# Designing a Binder for Fructosamine Kinase

Let's begin with the surface. The target is a mycobacterial fructosamine kinase, and the binder, a 65-residue minibinder, covered a patch with two characters. One side was greasy and aromatic. The other was the edge of a strand, with charged groups close by. Every structure and every outcome here came out of a computer: a model judged predicted interfaces, and nothing was measured at the bench.

Target sequence: MTEFVKRHAGAPAGYFAWEAAGLQWLSSVDGGVPCATVVSVDATSLTLRRLDSVTPSPEAAYTFGSRLAVTHDAGAPAFGAGPDGWDGPGFFGPLSQLLPMSLRRHQRWGEFYAEERLAPMADLAAARLDASTRGLIDGVVRRCRAGDFDDDDQPARLHGDLWSGNLVWTPTGAVLIDPAAHAGHRETDLAMLALFGCPHYDAILAGYQRVRSLKPGWRNRIGLHQLFPLLAHVVLFGGGYARQTHAAARAALAP

Starting binder sequence: MVEEKLRRYARELSEETGMSEEFILNYLRQLYEKNIEYFRKPKDPDELIRRIAKDFKEIFREFYR

Folding the sequences together gives this model.
Amino acid sequence: MTEFVKRHAGAPAGYFAWEAAGLQWLSSVDGGVPCATVVSVDATSLTLRRLDSVTPSPEAAYTFGSRLAVTHDAGAPAFGAGPDGWDGPGFFGPLSQLLPMSLRRHQRWGEFYAEERLAPMADLAAARLDASTRGLIDGVVRRCRAGDFDDDDQPARLHGDLWSGNLVWTPTGAVLIDPAAHAGHRETDLAMLALFGCPHYDAILAGYQRVRSLKPGWRNRIGLHQLFPLLAHVVLFGGGYARQTHAAARAALAP
Amino acid sequence: MVEEKLRRYARELSEETGMSEEFILNYLRQLYEKNIEYFRKPKDPDELIRRIAKDFKEIFREFYR
């Protein structure tokens, strides 16, 4: 019923169209995740329908997990690809401090993650990280480039910023907000959801795996997938994320 | 006023959990902003911040191990 308007004079050209395209792309999957409803969008603003909030439940979490797997399985043409029909750039972060996020396409996930996610963000974060952490991240980048983490999963339609604050529990089920939607590895959304903790996370995973089994060792790769958002948080919010970034890089190299 | 309350809760939670105060502050601030924007019936700031802090403890309980 009630609406709200996202507006920011300094937003990059195309940002609101980008967010709207992501919401529409994710919600277009039959049986997939519901997203915040776009009421209208123009060059300088995005109008969304407000949501009712309820306490999280394991039943809603299970259903959301199943719907997320369906959304991921809908697929995309290549890793890095933006929403269907989107020709513009991608963005990551809060409206007041948006970071560029490449939508260059790759056929292999490790190449995509190294070239379009880790290396560029590590360069931006470098001044806020010590030499030990930077060295670990360089090692992860080298292994990604070498294909050490590649598998046979198809590119999945990611929310792209799926931490628990972007999962809203409503009377009709869990709903996604604030996407950075693009094609990536399904494990990235699941790892991001674990980053800051999530209510009923095991129920989400159970519902997810009802639809799509996760590959052996996926939990050991959580740190790998959390590296990009942790680096982005170092760039945006400073060195309070450096310890977690270091730990994620170490974990990524352990498997 | 709200910012000062967020900083106070972040300091208290940091002392209780050992997690970075900066990390907790950014987490609380983002949740506060999303709840004010996205929810049809936003609570008053004191009630909202208290609820978020309680949820933080429940969500991050595994970090206390």

The binder's second helix did most of the work. At one end, its Phe23 and Tyr27 met the target's Phe196, with Tyr241 and Trp163 nearby. In the middle, binder Lys34 paired with target Asp178. Further along, binder Tyr38 lay against target Phe4, Lys6 and Leu48. The third helix added Ile59 and Phe60 near target Phe196 and Gly197.

In each trial, mutations were made to the best design so far, which I'll call the parent sequence.

## Trial 1: G18Y + L31N

Against the target, the G18Y + L31N variant was predicted to perform far worse than the parent sequence, which stayed as it was. Binder Gly18, in the loop before helix 2, only grazed target Arg243. Binder Leu31, on helix 2, packed against target Trp163. With both mutations in, the model could not settle on a placement. Polar Asn was probably a poor partner for that Trp, though the trial can't separate the two changes.

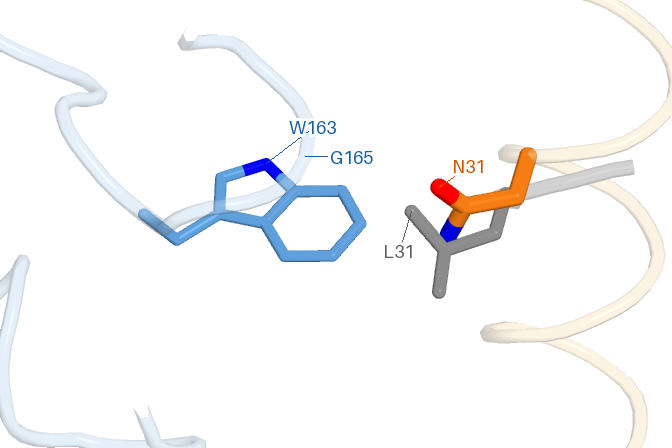
Close-up of L31N, with the old side chain in gray, the new one in orange, and target residues Trp163 and Gly165 in blue. Each close-up shows one of several predicted models, with close polar atoms joined by dashes; the description keeps to bonds found in a majority of the models.

## Trial 2: K34Y + E37F

Taken as a pair, K34Y + E37F may well have bound the target far less tightly than the parent sequence, which was kept. Binder Lys34 had formed a salt bridge with target Asp178 and a hydrogen bond to Asn166. Binder Glu37, one turn along, packed on target Phe4, and its backbone bonded to Arg50. No reliable placement emerged for the variant. Losing the positive charge opposite Asp178 likely hurt, but E37F may have contributed.

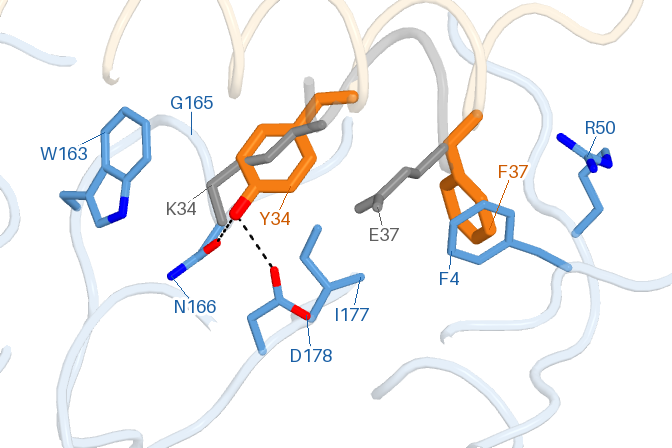
Close-up of K34Y and E37F, with target residues Phe4, Arg50, Trp163, Gly165, Asn166, Ile177 and Asp178.

## Trial 3: N26Q + I36V

Honestly, the N26Q + I36V mutant looked like a wash in the predictions, and neither mutation was carried forward. Binder residue 26, mid-helix, packed on target Phe237 as Asn and still did as Gln. Residue 36 went from a glancing contact with target Arg50 to a backbone hydrogen bond. Both swaps were conservative, which probably explains the small effect.

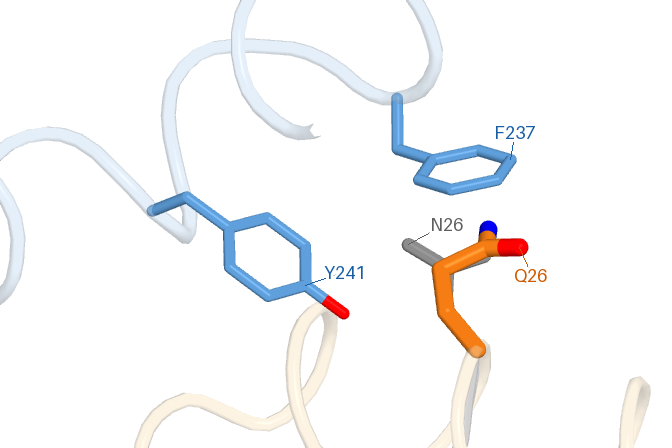
Close-up of N26Q, with target residues Phe237 and Tyr241.

## Trial 4: E37D + R40S

The E37D + R40S variant looked like a better binder than the parent sequence, on the computed ranking, and both mutations were carried forward. Asp37 kept Glu37's packing on target Phe4 and its backbone bond to Arg50. Binder residue 40, in the loop after helix 2, gave up a salt bridge with target Asp52 and a backbone pairing with Leu51. Elsewhere, binder Tyr64 gained packing on target Phe196 and a hydrogen bond to the backbone of Gly197. Those gains may have outweighed the losses, but the contacts don't settle it.

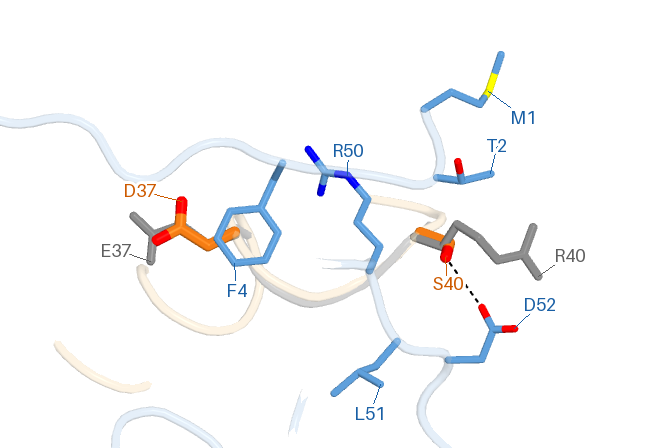
Close-up of E37D and R40S, with target residues Met1, Thr2, Phe4, Arg50, Leu51 and Asp52.

## Trial 5: E22D + F39P

The predicted verdict on E22D + F39P was strongly reduced binding, so the parent sequence stood. Binder Glu22, early in helix 2, had reached the backbone of target Gly240. Phe39, near the helix's far end, packed on target Leu51, Asp52, Ser53 and Val168, and its backbone bonded to Arg50. The variant gave no dependable placement. Proline tends to disrupt helices, so F39P is a reasonable suspect, though not a proven one.

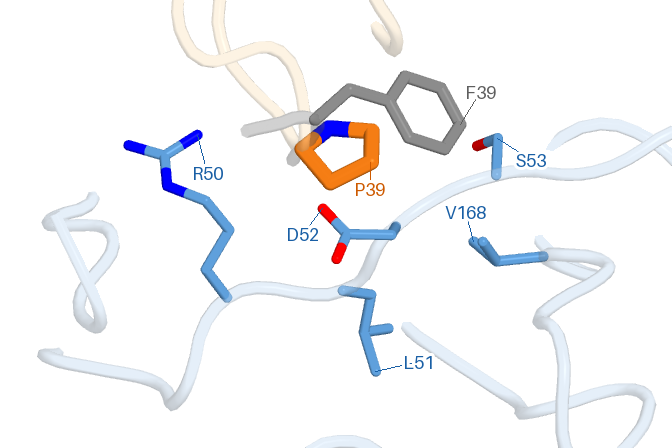
Close-up of F39P, with target residues Arg50, Leu51, Asp52, Ser53 and Val168.

## Trial 6: Q30W + Y38M

Introduce Q30W + Y38M and what you got was a steep predicted decline in binding; neither mutation was kept. Binder Gln30 had packed on target Trp163. Binder Tyr38 had touched target Phe4, Lys6, Leu48, Leu51 and Ile177, and hydrogen-bonded to Asp178. The model could not place the variant with any certainty. Met has no side-chain group to replace Tyr's hydrogen bond, which may be part of the story; Q30W could be another.

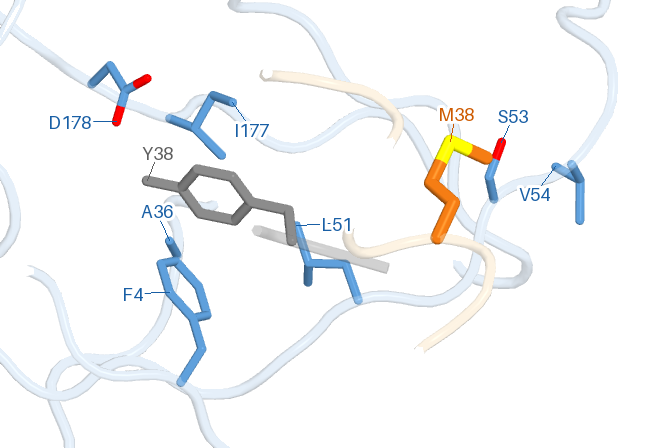
Close-up of Y38M, the variant laid onto the earlier design's pose, with target residues Phe4, Ala36, Leu51, Ser53, Val54, Ile177 and Asp178.

## Trial 7: N26F + F39I

Against the target, the N26F + F39I variant was predicted to perform better than the parent sequence, and it became the new parent. Asn26 had packed on target Phe237 and bonded to Tyr241. Phe26 packed on Pro94, Gln97, Leu236 and Phe237. Ile39 held on to target Ser53 and Val168 but dropped Phe39's other contacts. The whole pose shifted, and binder Tyr27 gained a hydrogen bond to target His233, while Glu22 lost its bond to Gly240. A large aromatic probably suited this greasy patch better than Asn, though F39I came along with it.

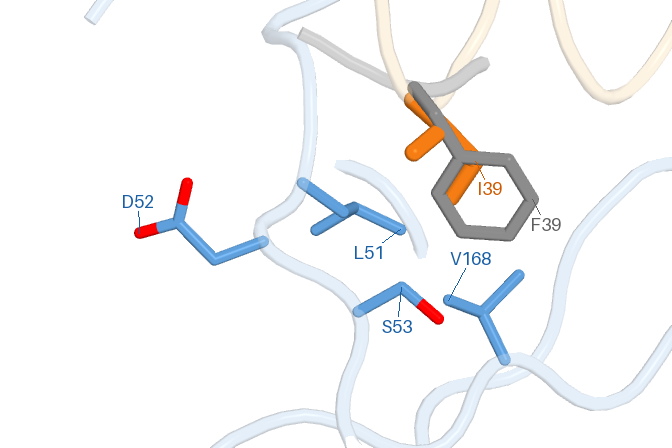
Close-up of F39I, with target residues Leu51, Asp52, Ser53 and Val168.

## Trial 8: Q30I + D37W

Taken together, Q30I + D37W may well have bound the target less tightly than the parent sequence, which was retained. Ile30 kept the packing on target Pro94 and added Trp163. Trp37 kept Phe4 and the backbone bond to Arg50, and added Lys6. So contacts were gained, yet the prediction fell. The contacts don't explain this one.

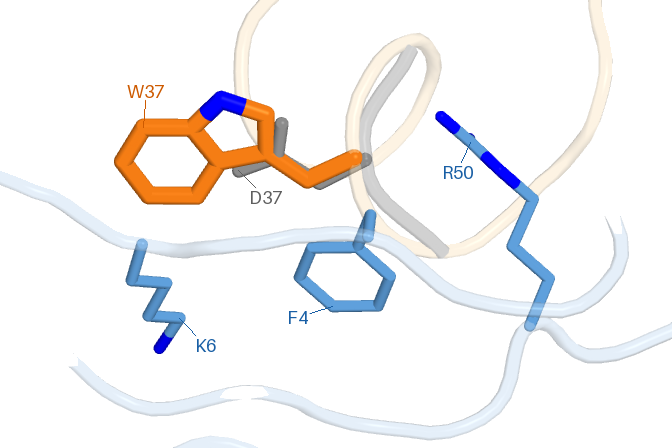
Close-up of D37W, with target residues Phe4, Lys6 and Arg50.

## Trial 9: E16Q + R51K

Honestly, the E16Q + R51K mutant looked like a wash, as far as the model could tell, and the parent sequence did not change. Binder residue 16, on helix 1, and binder residue 51, on helix 3, had no steady contact with the target before or after. With nothing at the interface to alter, little effect was to be expected.

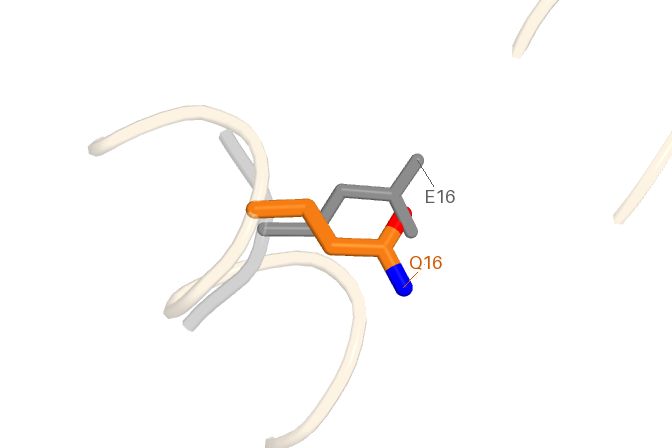
Close-up of E16Q, where no target residue is close enough to be drawn.

## Trial 10: M1S + I36V

The M1S + I36V variant looked like neither a better nor a worse binder than the parent sequence in the predictions, and it was set aside. Binder residue 1, at the flexible start of the chain, touched nothing steadily on the target. Residue 36 kept its backbone hydrogen bond to target Arg50. Ile and Val are both greasy and similar in size, so the match is unsurprising.

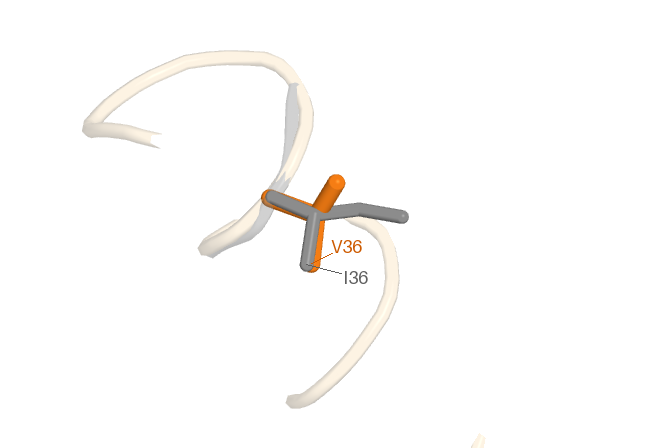
Close-up of I36V, where no target residue is close enough to be drawn.

## Trial 11: D37V + Y38W

The predicted verdict on D37V + Y38W was reduced binding, and both mutations were dropped. Val37 still packed on target Phe4 but lost the backbone bond to Arg50. Trp38 kept Ala36, Leu48, Ile177 and its hydrogen bond to Asp178, but lost its packing on Phe4 and Lys6 and its hydrogen bond to Lys6. Trp is bulkier than Tyr and probably fitted less well, although D37V may share the blame.

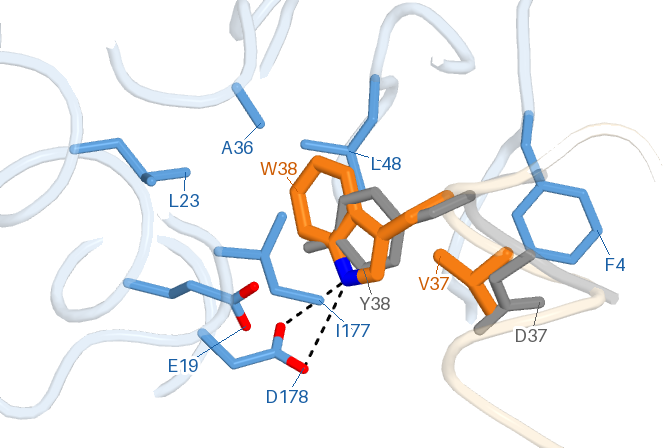
Close-up of Y38W and D37V, with target residues Phe4, Glu19, Leu23, Ala36, Leu48, Ile177 and Asp178.

## Trial 12: I36V + D44T

Introduce I36V + D44T and what you got was no predicted shift in binding; the parent sequence carried on. Residue 36 again kept its backbone bond to target Arg50. Binder residue 44, in the loop between helices 2 and 3, had no steady target contact as Asp or as Thr, so there was little for the swap to disturb.

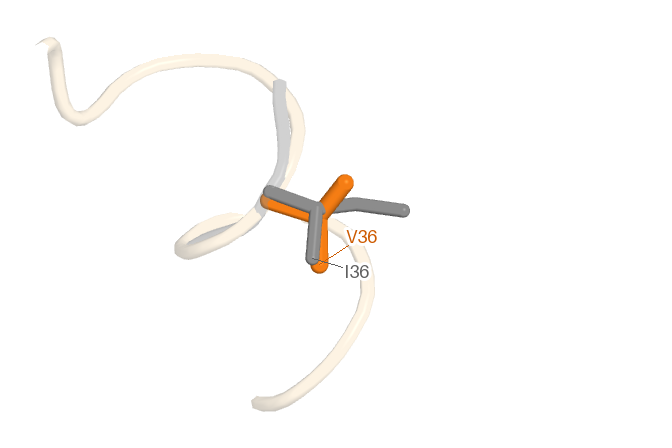
Close-up of I36V, where no target residue is close enough to be drawn.

## Trial 13: Q30E + K34E

Against the target, the Q30E + K34E variant was predicted to perform far worse than the parent sequence, which remained in place. Binder Lys34 had bridged to target Asp178, bonded to Asn166 and packed on Gly165 and Ile177. Glu34 kept only the Ile177 packing. Both new acids sat close to Asp178, and repulsion between like charges likely drove the drop. How much each contributed is unknown.

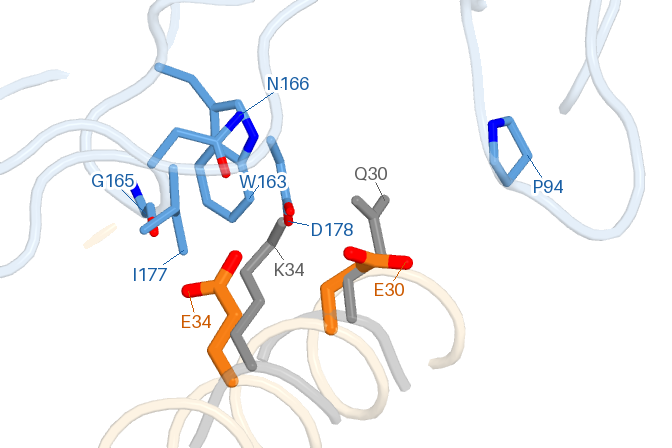
Close-up of K34E and Q30E, with target residues Pro94, Trp163, Gly165, Asn166, Ile177 and Asp178.

## Trial 14: D37E + I59V

Taken as a pair, D37E + I59V may well have bound the target as tightly as the parent sequence, which was left alone. Glu37 made the same contacts as Asp37: packing on target Phe4 and a backbone bond to Arg50. Binder residue 59, on helix 3, lost its backbone pairing with target Gly197 and packed on Pro199 instead. Asp and Glu share a charge, which probably made them interchangeable here.

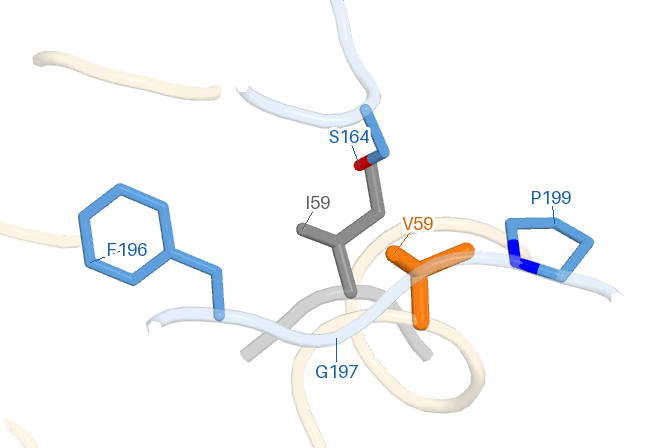
Close-up of I59V, with target residues Ser164, Phe196, Gly197 and Pro199.

## Trial 15: E22L + Y38M

Honestly, the E22L + Y38M mutant looked like a big step backward in the model's ranking, and the parent sequence was kept. Leu22 only skimmed target Phe237, where Glu22 had packed. Met38 kept the backbone pairing with target Leu51 and the packing on Ile177, but lost Phe4, Lys6, Ala36, Leu48 and the hydrogen bonds to Lys6 and Asp178. Losing Tyr's polar group probably mattered, with E22L's share left open.

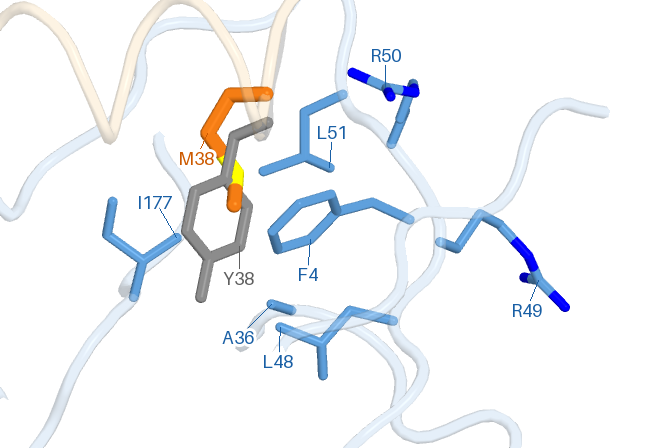
Close-up of Y38M, with target residues Phe4, Ala36, Leu48, Arg49, Arg50, Leu51 and Ile177.

## Trial 16: E22K + I39L

The E22K + I39L variant looked like neither a better nor a worse binder than the parent sequence, by prediction, and was not adopted. Lys22 had only a slight contact with target Phe237. Leu39 lost Val168 but kept Ser53, adding Leu51 and a backbone bond to Arg50. Ile and Leu are equally greasy and the same size, which fits the even result.

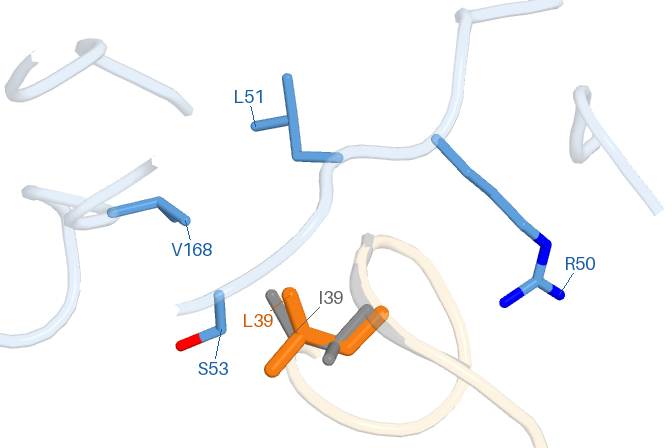
Close-up of I39L, with target residues Arg50, Leu51, Ser53 and Val168.

## Trial 17: D37Y + Y38M

The predicted verdict on D37Y + Y38M was reduced binding, and the parent sequence held. Tyr37 kept the packing on target Phe4 and the backbone bond to Arg50. Met38 was left with faint contacts to Arg50 and Leu51, without Tyr38's hydrogen bonds. The lost contacts were therefore at residue 38, which may account for the drop, though D37Y was not tested separately.

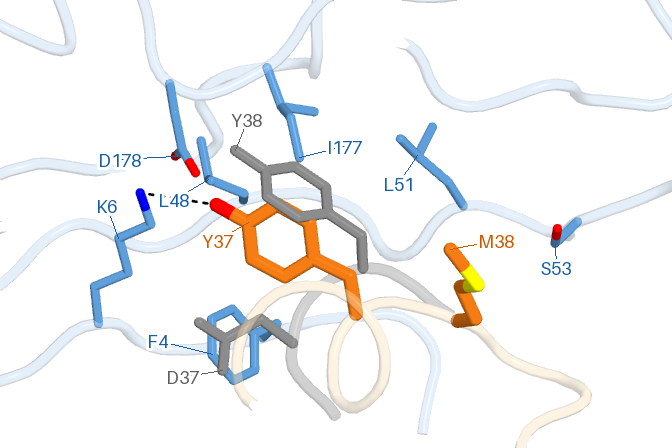
Close-up of Y38M and D37Y, the old binder laid onto the new pose, with target residues Phe4, Lys6, Leu48, Leu51, Ser53, Ile177 and Asp178.

## The overall best

The best design was the variant from trial 7, carrying N26F, E37D, F39I and R40S relative to the start. It was predicted to bind far better than the starting design.

Final binder sequence: MVEEKLRRYARELSEETGMSEEFILFYLRQLYEKNIDYISKPKDPDELIRRIAKDFKEIFREFYR

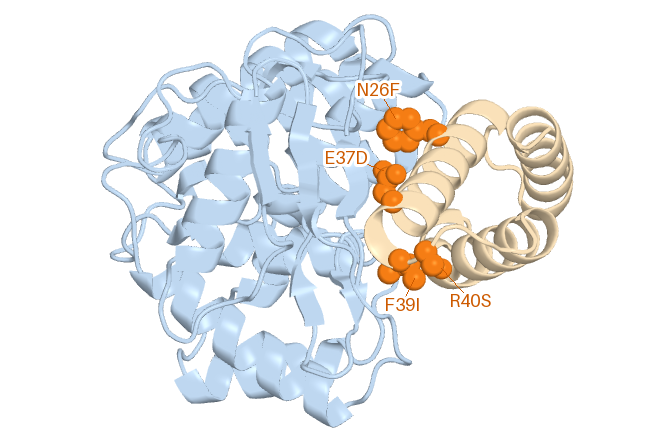
The whole final complex, with the target in pale blue, the binder in pale orange, and the side chains that differ from the start as orange spheres.

## What this target wants from a binder

The predictions favored a helix that was greasy at one end and polar at the other. Toward target Pro94, Leu236 and Phe237, they favored an aromatic at binder position 26: Phe came with a gain, while Gln merely matched Asn. Leu31 against target Trp163 looked worth keeping, on the evidence of one paired trial.

Opposite target Asp178, they favored Lys34. Both replacements, Tyr and Glu, came with large predicted losses, so avoid removing that positive charge, and especially avoid putting an acid there. Next to it, Tyr38 was the most tested position. Met three times and Trp once all ranked lower, always with a partner mutation. Keep the Tyr, which combines an aromatic ring with hydrogen bonding.

At position 37, a small acid is the safer choice: Asp and Glu ranked alike, while Phe, Trp, Val and Tyr all appeared in losing pairs. At position 39, Ile and Leu both served, and Pro is best avoided. Gln30 is worth leaving alone, since Trp, Ile and Glu each arrived in a losing pair, though none was tested by itself.

Some positions were forgiving. Val replaced Ile at 36 without harm in three trials, and at 59 in one. Position 22 accepted Lys. Residues away from the interface hardly mattered to the predictions, so design effort is better spent on the helix that faces the target.